Client: How does a small protein hold a surface where oily and aromatic side chains lie among lysines and glutamates, which are costly to strip of water? My target is a DUF5615 domain-containing protein from Candidatus Portnoybacteria: MKGFIADENIAPIVIKTLRDKGFDVLGIGENKFYAMNDEEILKLAEKQKRIIITHDKDFGNLIHQFHQKHRGVILLRLRDQSPQNVIRYLIPFLKKFKLKKLEDKLIIIREGVVKIL

My starting design is a 92-residue minibinder: SLTSKQKYFRQLLSKLINAEDLEKTAKELDKIMDKMSDKDKLKVGQEMGAFMGPETKYGKEMAKAFEEAAKKGASKIVLKIVKIFNDWKNPN

The two are predicted to dock like this:
Amino acid sequence: MKGFIADENIAPIVIKTLRDKGFDVLGIGENKFYAMNDEEILKLAEKQKRIIITHDKDFGNLIHQFHQKHRGVILLRLRDQSPQNVIRYLIPFLKKFKLKKLEDKLIIIREGVVKIL
Amino acid sequence: SLTSKQKYFRQLLSKLINAEDLEKTAKELDKIMDKMSDKDKLKVGQEMGAFMGPETKYGKEMAKAFEEAAKKGASKIVLKIVKIFNDWKNPN
């Protein structure tokens, strides 16, 4: 498991915080040149063995409806989607679980609840 | 909104991400790069390298390969560009 790929809606401070914690993160939203559609993000993440971090429920639909291969998806469904709140819930979850155990899973994070499918 | 450099970056990235046959991909990239000015090649190469990690061997090699394409013509360099991206994409 190489690390993460963060889609264009993940704030730069979240990416920086992950990198400061030693995670390898490919940040799609760090530059407007890096525009990619969801299928391209899925393919690159699968090839590089990266878990996708996203706010976009449509990644869940791509996996189930089109049977797209993935190496894990963290879907952030927080009521407060501010970067501070993302950090509040995402970082402790990642400290609790080894990346190997998250491989190939769909993980839905809400305030106070984590669902692993 | 996209500039011409951003449009070229997007076209090249799409081909490189979806590459299965590297020689076929190289021919497709050659057609795109043949339309690019030397300045576009340099800028797109810098941005592609930065995307792949500007301090990594892959990012540095990619930026340099685009620089070579701008100076010496793309046709002989394009397969090298495809191979650098493919190795970065598929680290095993």

Consultant: It has to cover the nonpolar patches while leaving the charged groups solvated or paired. Every structure and binding outcome here is computed, not measured.

Client: Do the binder changes L13I, A50V and P91S improve complementarity?

Consultant: No, predicted binding worsens greatly, and no reliable pose emerges. None of the three original residues has a steady target contact, so the contacts don't explain it.

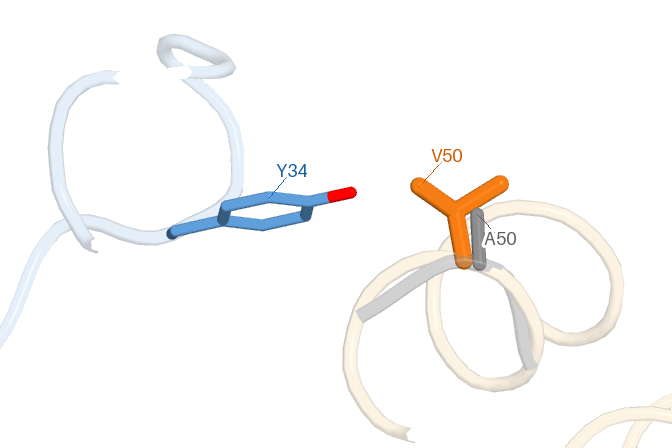
A50V near target Y34, overlaid on the earlier pose, with the old side chain gray, the new one orange and target residues blue. Dashes in these pictures mark polar contacts in a single prediction; the discussion ignores those that don't recur across predictions.

Client: What is the net effect of R10Q, K43Y and P91R on the starting design?

Consultant: A large predicted loss. These positions also lack stable contacts beforehand, and the variant cannot be placed with confidence, so the cause is unclear.

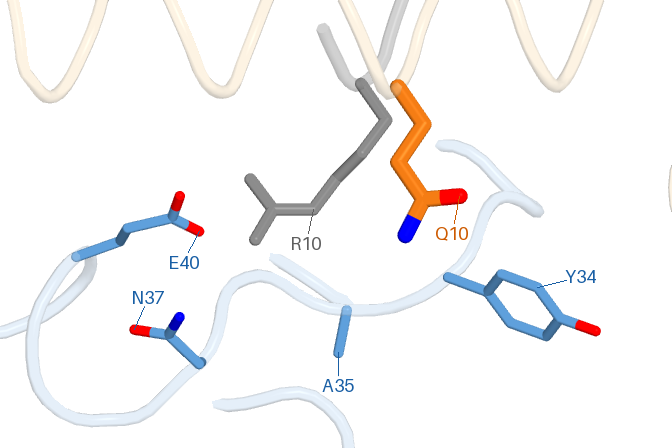
R10Q beside target Y34, A35, N37 and E40.

Client: Might A19N, E47Y and K89L make it bind more poorly?

Consultant: No, it is expected to bind better, and this becomes the current lead. None of the old residues has a steady contact. Now the pose shifts: Y47 in helix 3 and binder L2 rest against target F33, while L89 in helix 5 meets target L44 and K47. N19 has no steady partner. Replacing charges with ring and hydrocarbon surface plausibly suits these patches, though the changes share the credit.

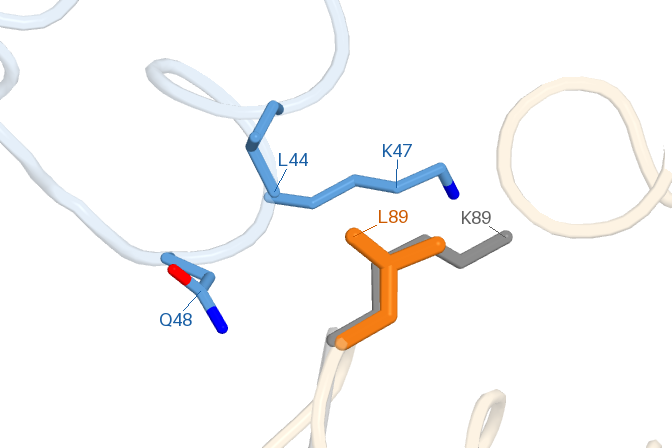
K89L with target L44, K47 and Q48.

Client: Would Q6I, L13T and W88T hurt the current lead's grip?

Consultant: Yes, the prediction is far weaker, with no dependable pose. In the lead, helix 1 sets Q6 against target F33, and L13 grazes target Y34 and M36. W88 in helix 5 covers target L26, L44 and Q48, and also forms a backbone hydrogen bond with Q48. Threonine is probably too small to replace that ring.

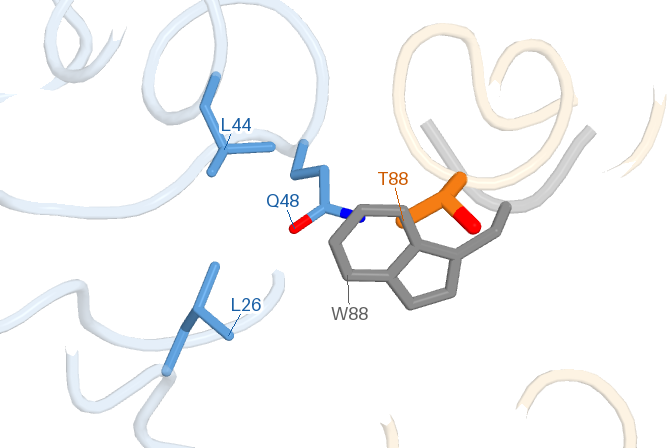
W88T overlaid on the earlier pose, with target L26, L44 and Q48.

Client: Are Q6M, N18Q and W88F an improvement?

Consultant: No, they are a big predicted step backward, and the placement is uncertain. Phenylalanine keeps a ring at 88, but a smaller one. Glutamine lengthens N18, which hydrogen-bonds to target E40 and K43, and methionine removes the amide at 6. Any of these could matter.

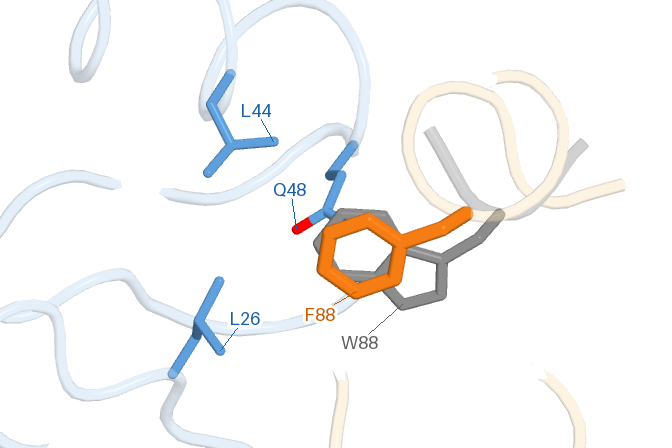
W88F with target L26, L44 and Q48.

Client: Do Q6N and W88I give a better fit?

Consultant: No, modelled binding is much worse, without a credible pose. Asparagine shortens the reach toward target F33, and isoleucine lacks tryptophan's broad face. Positions 6 and 88 have changed together each time, so I can't separate them.

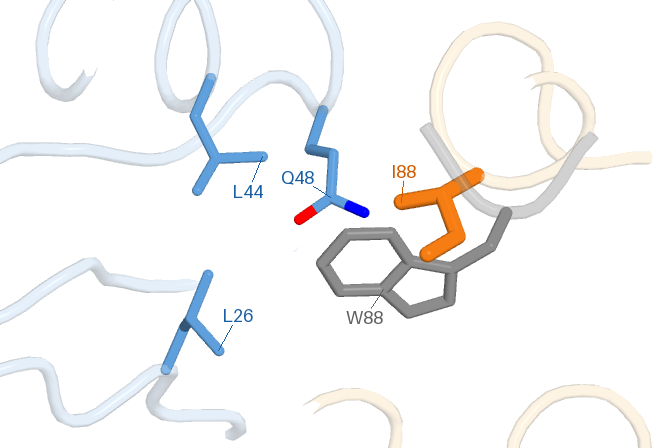
W88I overlaid on the earlier pose, with target L26, L44 and Q48.

Client: What is the net effect of L13F, S14V and N18Y?

Consultant: A heavy predicted loss, with no settled pose. In helix 1 of the lead, S14 and N18 both hydrogen-bond to target E40. Valine cannot do that, and two added rings may crowd this face.

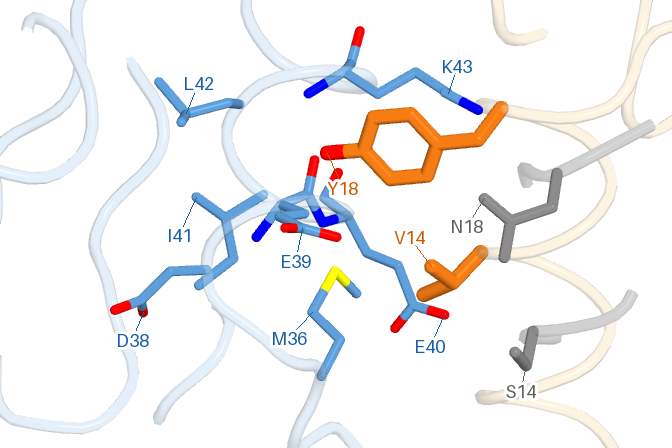
N18Y and S14V overlaid on the earlier pose, near target M36, E40 and K43.

Client: Might S1W with L89N bind more poorly?

Consultant: Yes, poorer binding is expected. Position 1 has no steady contact either way. N89 still lies against target K47 and gains a hydrogen bond to target Q48, but loses target L44. The new bond may not repay the lost nonpolar cover.

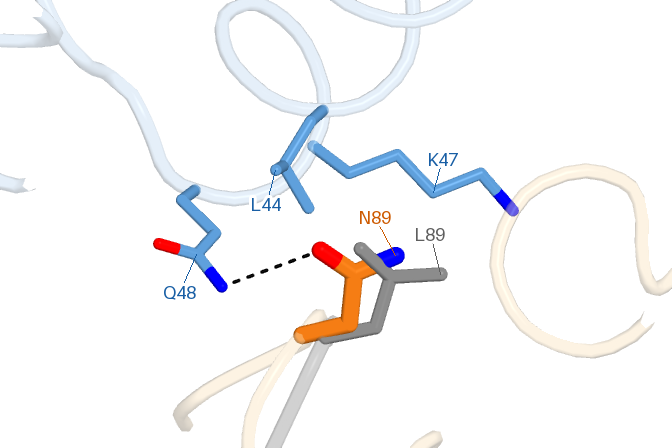
L89N with target L44, K47 and Q48.

Client: Would E23K and M33F hurt the grip?

Consultant: No, they are predicted to improve it, and both carry forward into the current lead. These helix 2 positions make no steady target contact before or after. Binder I17 newly reaches target K43, so the effect may be indirect, perhaps through the binder's own packing.

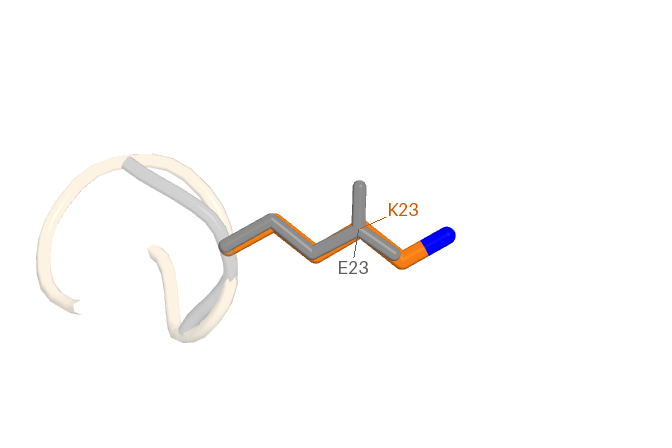
E23K, with no target residue close enough to draw.

Client: Is L13E with I17M an improvement?

Consultant: No, it is computed to be far worse, and no trustworthy pose remains. In the lead, both residues lie on target M36, and I17 also meets target E40 and K43. Glutamate would put a charge against methionine and near that acidic E40, probably a poor match.

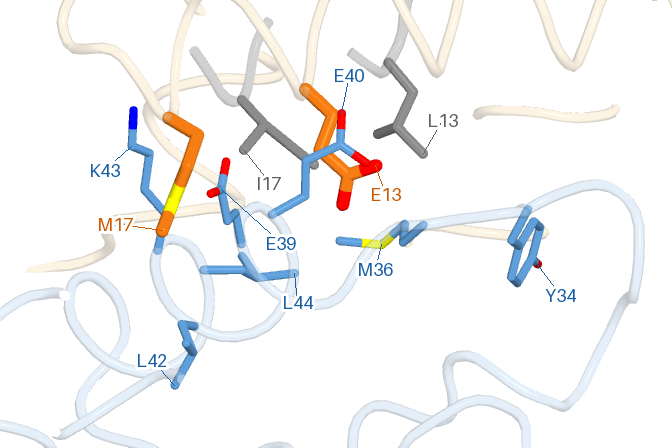
I17M and L13E overlaid on the earlier pose, near target M36, E40 and K43.

Client: Do S14G and P91E improve complementarity?

Consultant: No, predicted binding falls sharply. Glycine loses serine's hydrogen bond to target E40 and only brushes it. In the terminal loop, E91 trades proline's packing on target Q48 for a salt bridge with target K2. An exposed ion pair often earns little, and glycine may loosen helix 1.

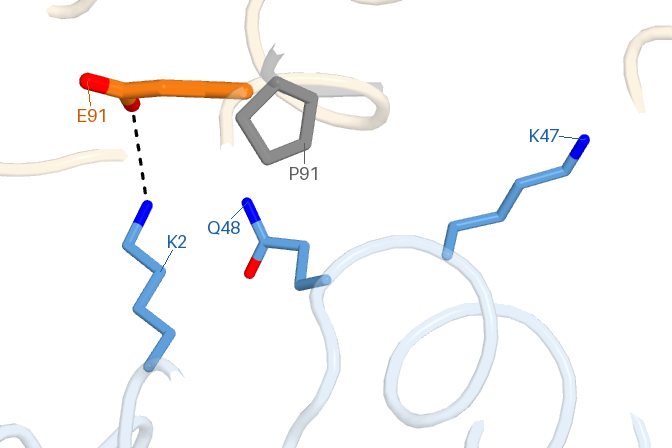
P91E with target K2, K47 and Q48.

Client: What is the net effect of K5A and Y8F?

Consultant: A predicted net gain, making this the current lead. Neither helix 1 position had a steady contact, and now only A5 grazes target F33. Elsewhere, binder Q6 hydrogen-bonds to that residue's backbone, binder V44 packs against it, and N19 bonds to target K47. The S14 bond to target E40 and the L89 contact with target L44 disappear. Trimming these side chains may let the binder settle differently around target F33.

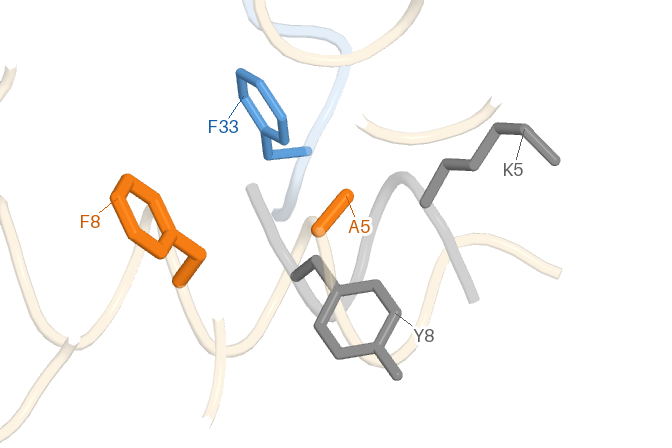
K5A and Y8F near target F33, with the old binder overlaid on the new pose.

Client: Might Q6E, M48F and P91I bind more poorly?

Consultant: Yes, weaker binding is expected. E6 still touches target F33 but loses the backbone bond, which fits glutamate's lack of a side-chain donor. Position 48 in helix 3 loses target F33, and position 91 loses target K2 and Q48. Binder S14 and N18 regain bonds to target E40, but N19 and N90 release target K47.

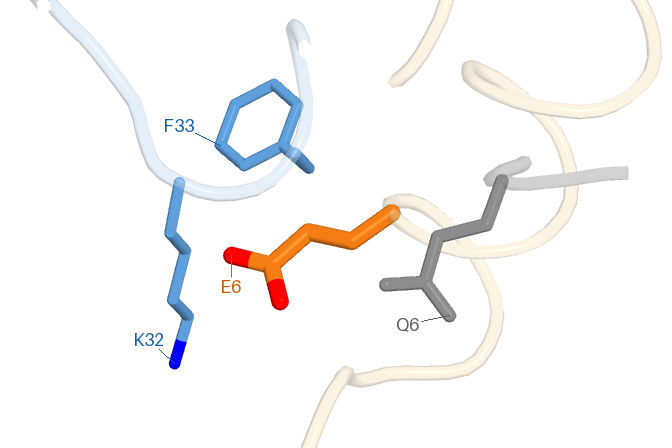
Q6E near target K32 and F33, with the old binder overlaid on the new pose.

Client: Would L13I, Y47A and L89R hurt the grip?

Consultant: Yes, severely, according to the prediction. I13 loses target M36. A47 keeps target F33 and gains a backbone bond with target N31, but gives up tyrosine's contact with target K32. R89 adds target L44, yet brings positive charge beside target K47. The Q6, N19 and V44 contacts gained with the current lead also vanish.

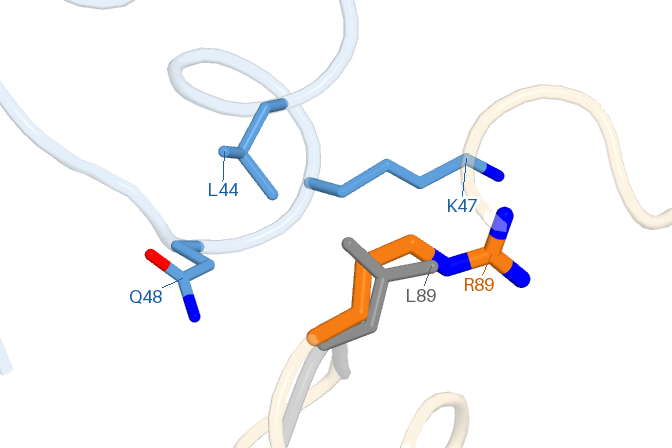
L89R with target L44, K47 and Q48.

Client: Are R10L, L16Y and M48T an improvement?

Consultant: No, they are a major predicted setback, leaving the pose unresolved. In the lead, R10 lies on target Y34, L16 skims target K47, and M48 meets target F33. Shorter side chains at 10 and 48 may fail to reach those rings.

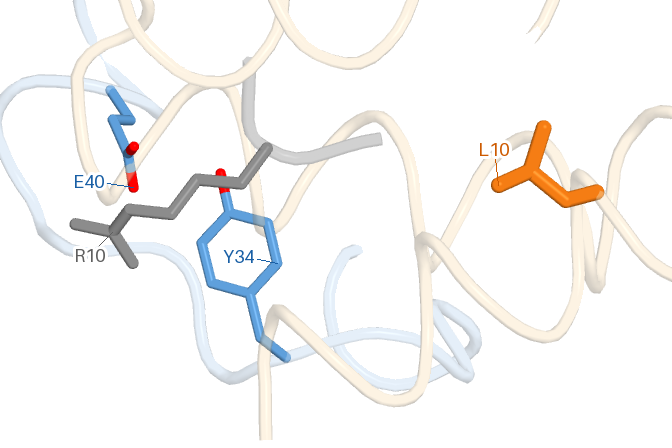
R10L overlaid on the earlier pose, with target Y34 and E40.

Client: Do M48L and N90Q improve the fit?

Consultant: No, modelled binding worsens greatly, conservative as they look. L48 loses target F33, and Q90 merely brushes target K47 where asparagine hydrogen-bonded. Binder R10 picks up target F33, but those same Q6, N19 and V44 contacts go. Side-chain shape and length seem to matter here.

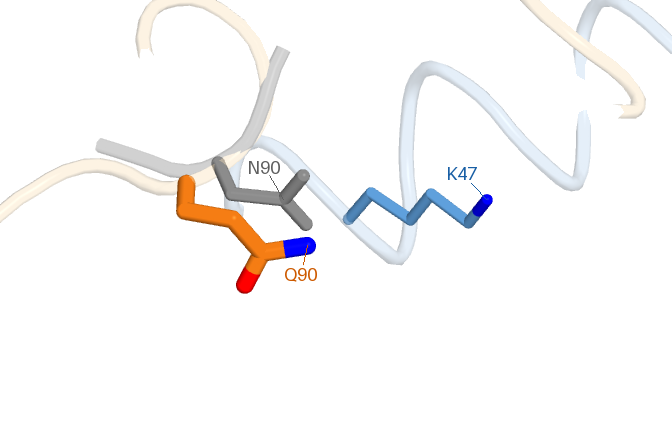
N90Q beside target K47.

Client: What is the net effect of N19A and L89K?

Consultant: A large predicted loss from restoring these starting residues. A19 cannot keep the loop's hydrogen bond to target K47, and K89 moves from that lysine to target L44, possibly through charge repulsion. The pose shifts, costing binder Q6 its backbone bond, V44 its contact with target F33, and I17 its contact with target K43.

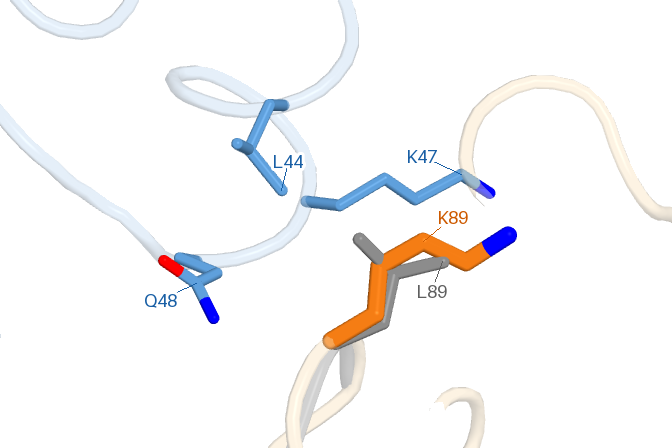
L89K with target L44, K47 and Q48.

Client: Might L13I with L89I bind more poorly?

Consultant: Yes, much poorer binding is expected. I13 only grazes target M36, although I89 touches both target L44 and K47. The S14 bond to target E40 returns, while the Q6, N19 and V44 contacts are lost again. Branching nearer the backbone may disturb the fit despite equal size and oiliness.

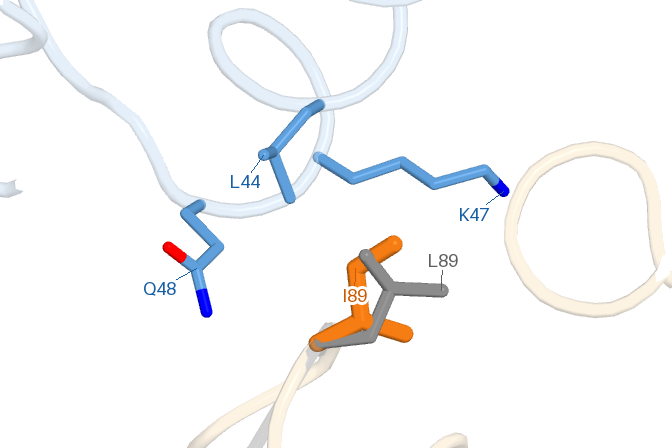
L89I with target L44, K47 and Q48.

Client: Which design comes out best overall?

Consultant: The one carrying K5A, Y8F, A19N, E23K, M33F, E47Y and K89L. It is predicted to bind far better than the start, with a confidently modelled interface: SLTSAQKFFRQLLSKLINNEDLKKTAKELDKIFDKMSDKDKLKVGQYMGAFMGPETKYGKEMAKAFEEAAKKGASKIVLKIVKIFNDWLNPN

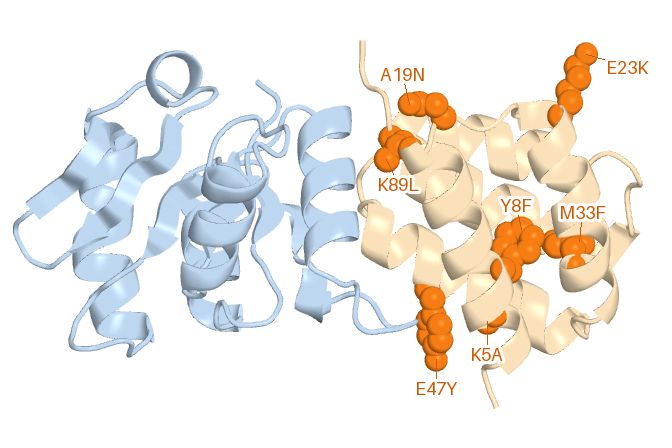
The final complex, with the target pale blue, the binder pale orange and side chains that differ from the start as orange spheres.

Client: So what does this target want from a binder?

Consultant: The predictions favor surrounding target F33 with binder F9, V44, Y47 and M48, plus a glutamine at 6 that bonds to its backbone. Binder F9 and R10 cover target Y34, L13 covers target M36, and F51 meets target L26, I28 and N31. A broad tryptophan at 88 spans target L26, L44 and Q48, with P91 against target K2 and Q48.

For the target's lysines, they favor neutral partners: asparagines at 18, 19 and 90 bond to K43 or K47, while I17 and L89 provide hydrocarbon packing.

They disfavor smaller residues at 88, charge at 13 or 89, and even look-alike replacements for L13 or M48, though these changes all came alongside others. A new hydrogen bond or salt bridge is no guarantee of better predicted binding when existing contacts are given up for it.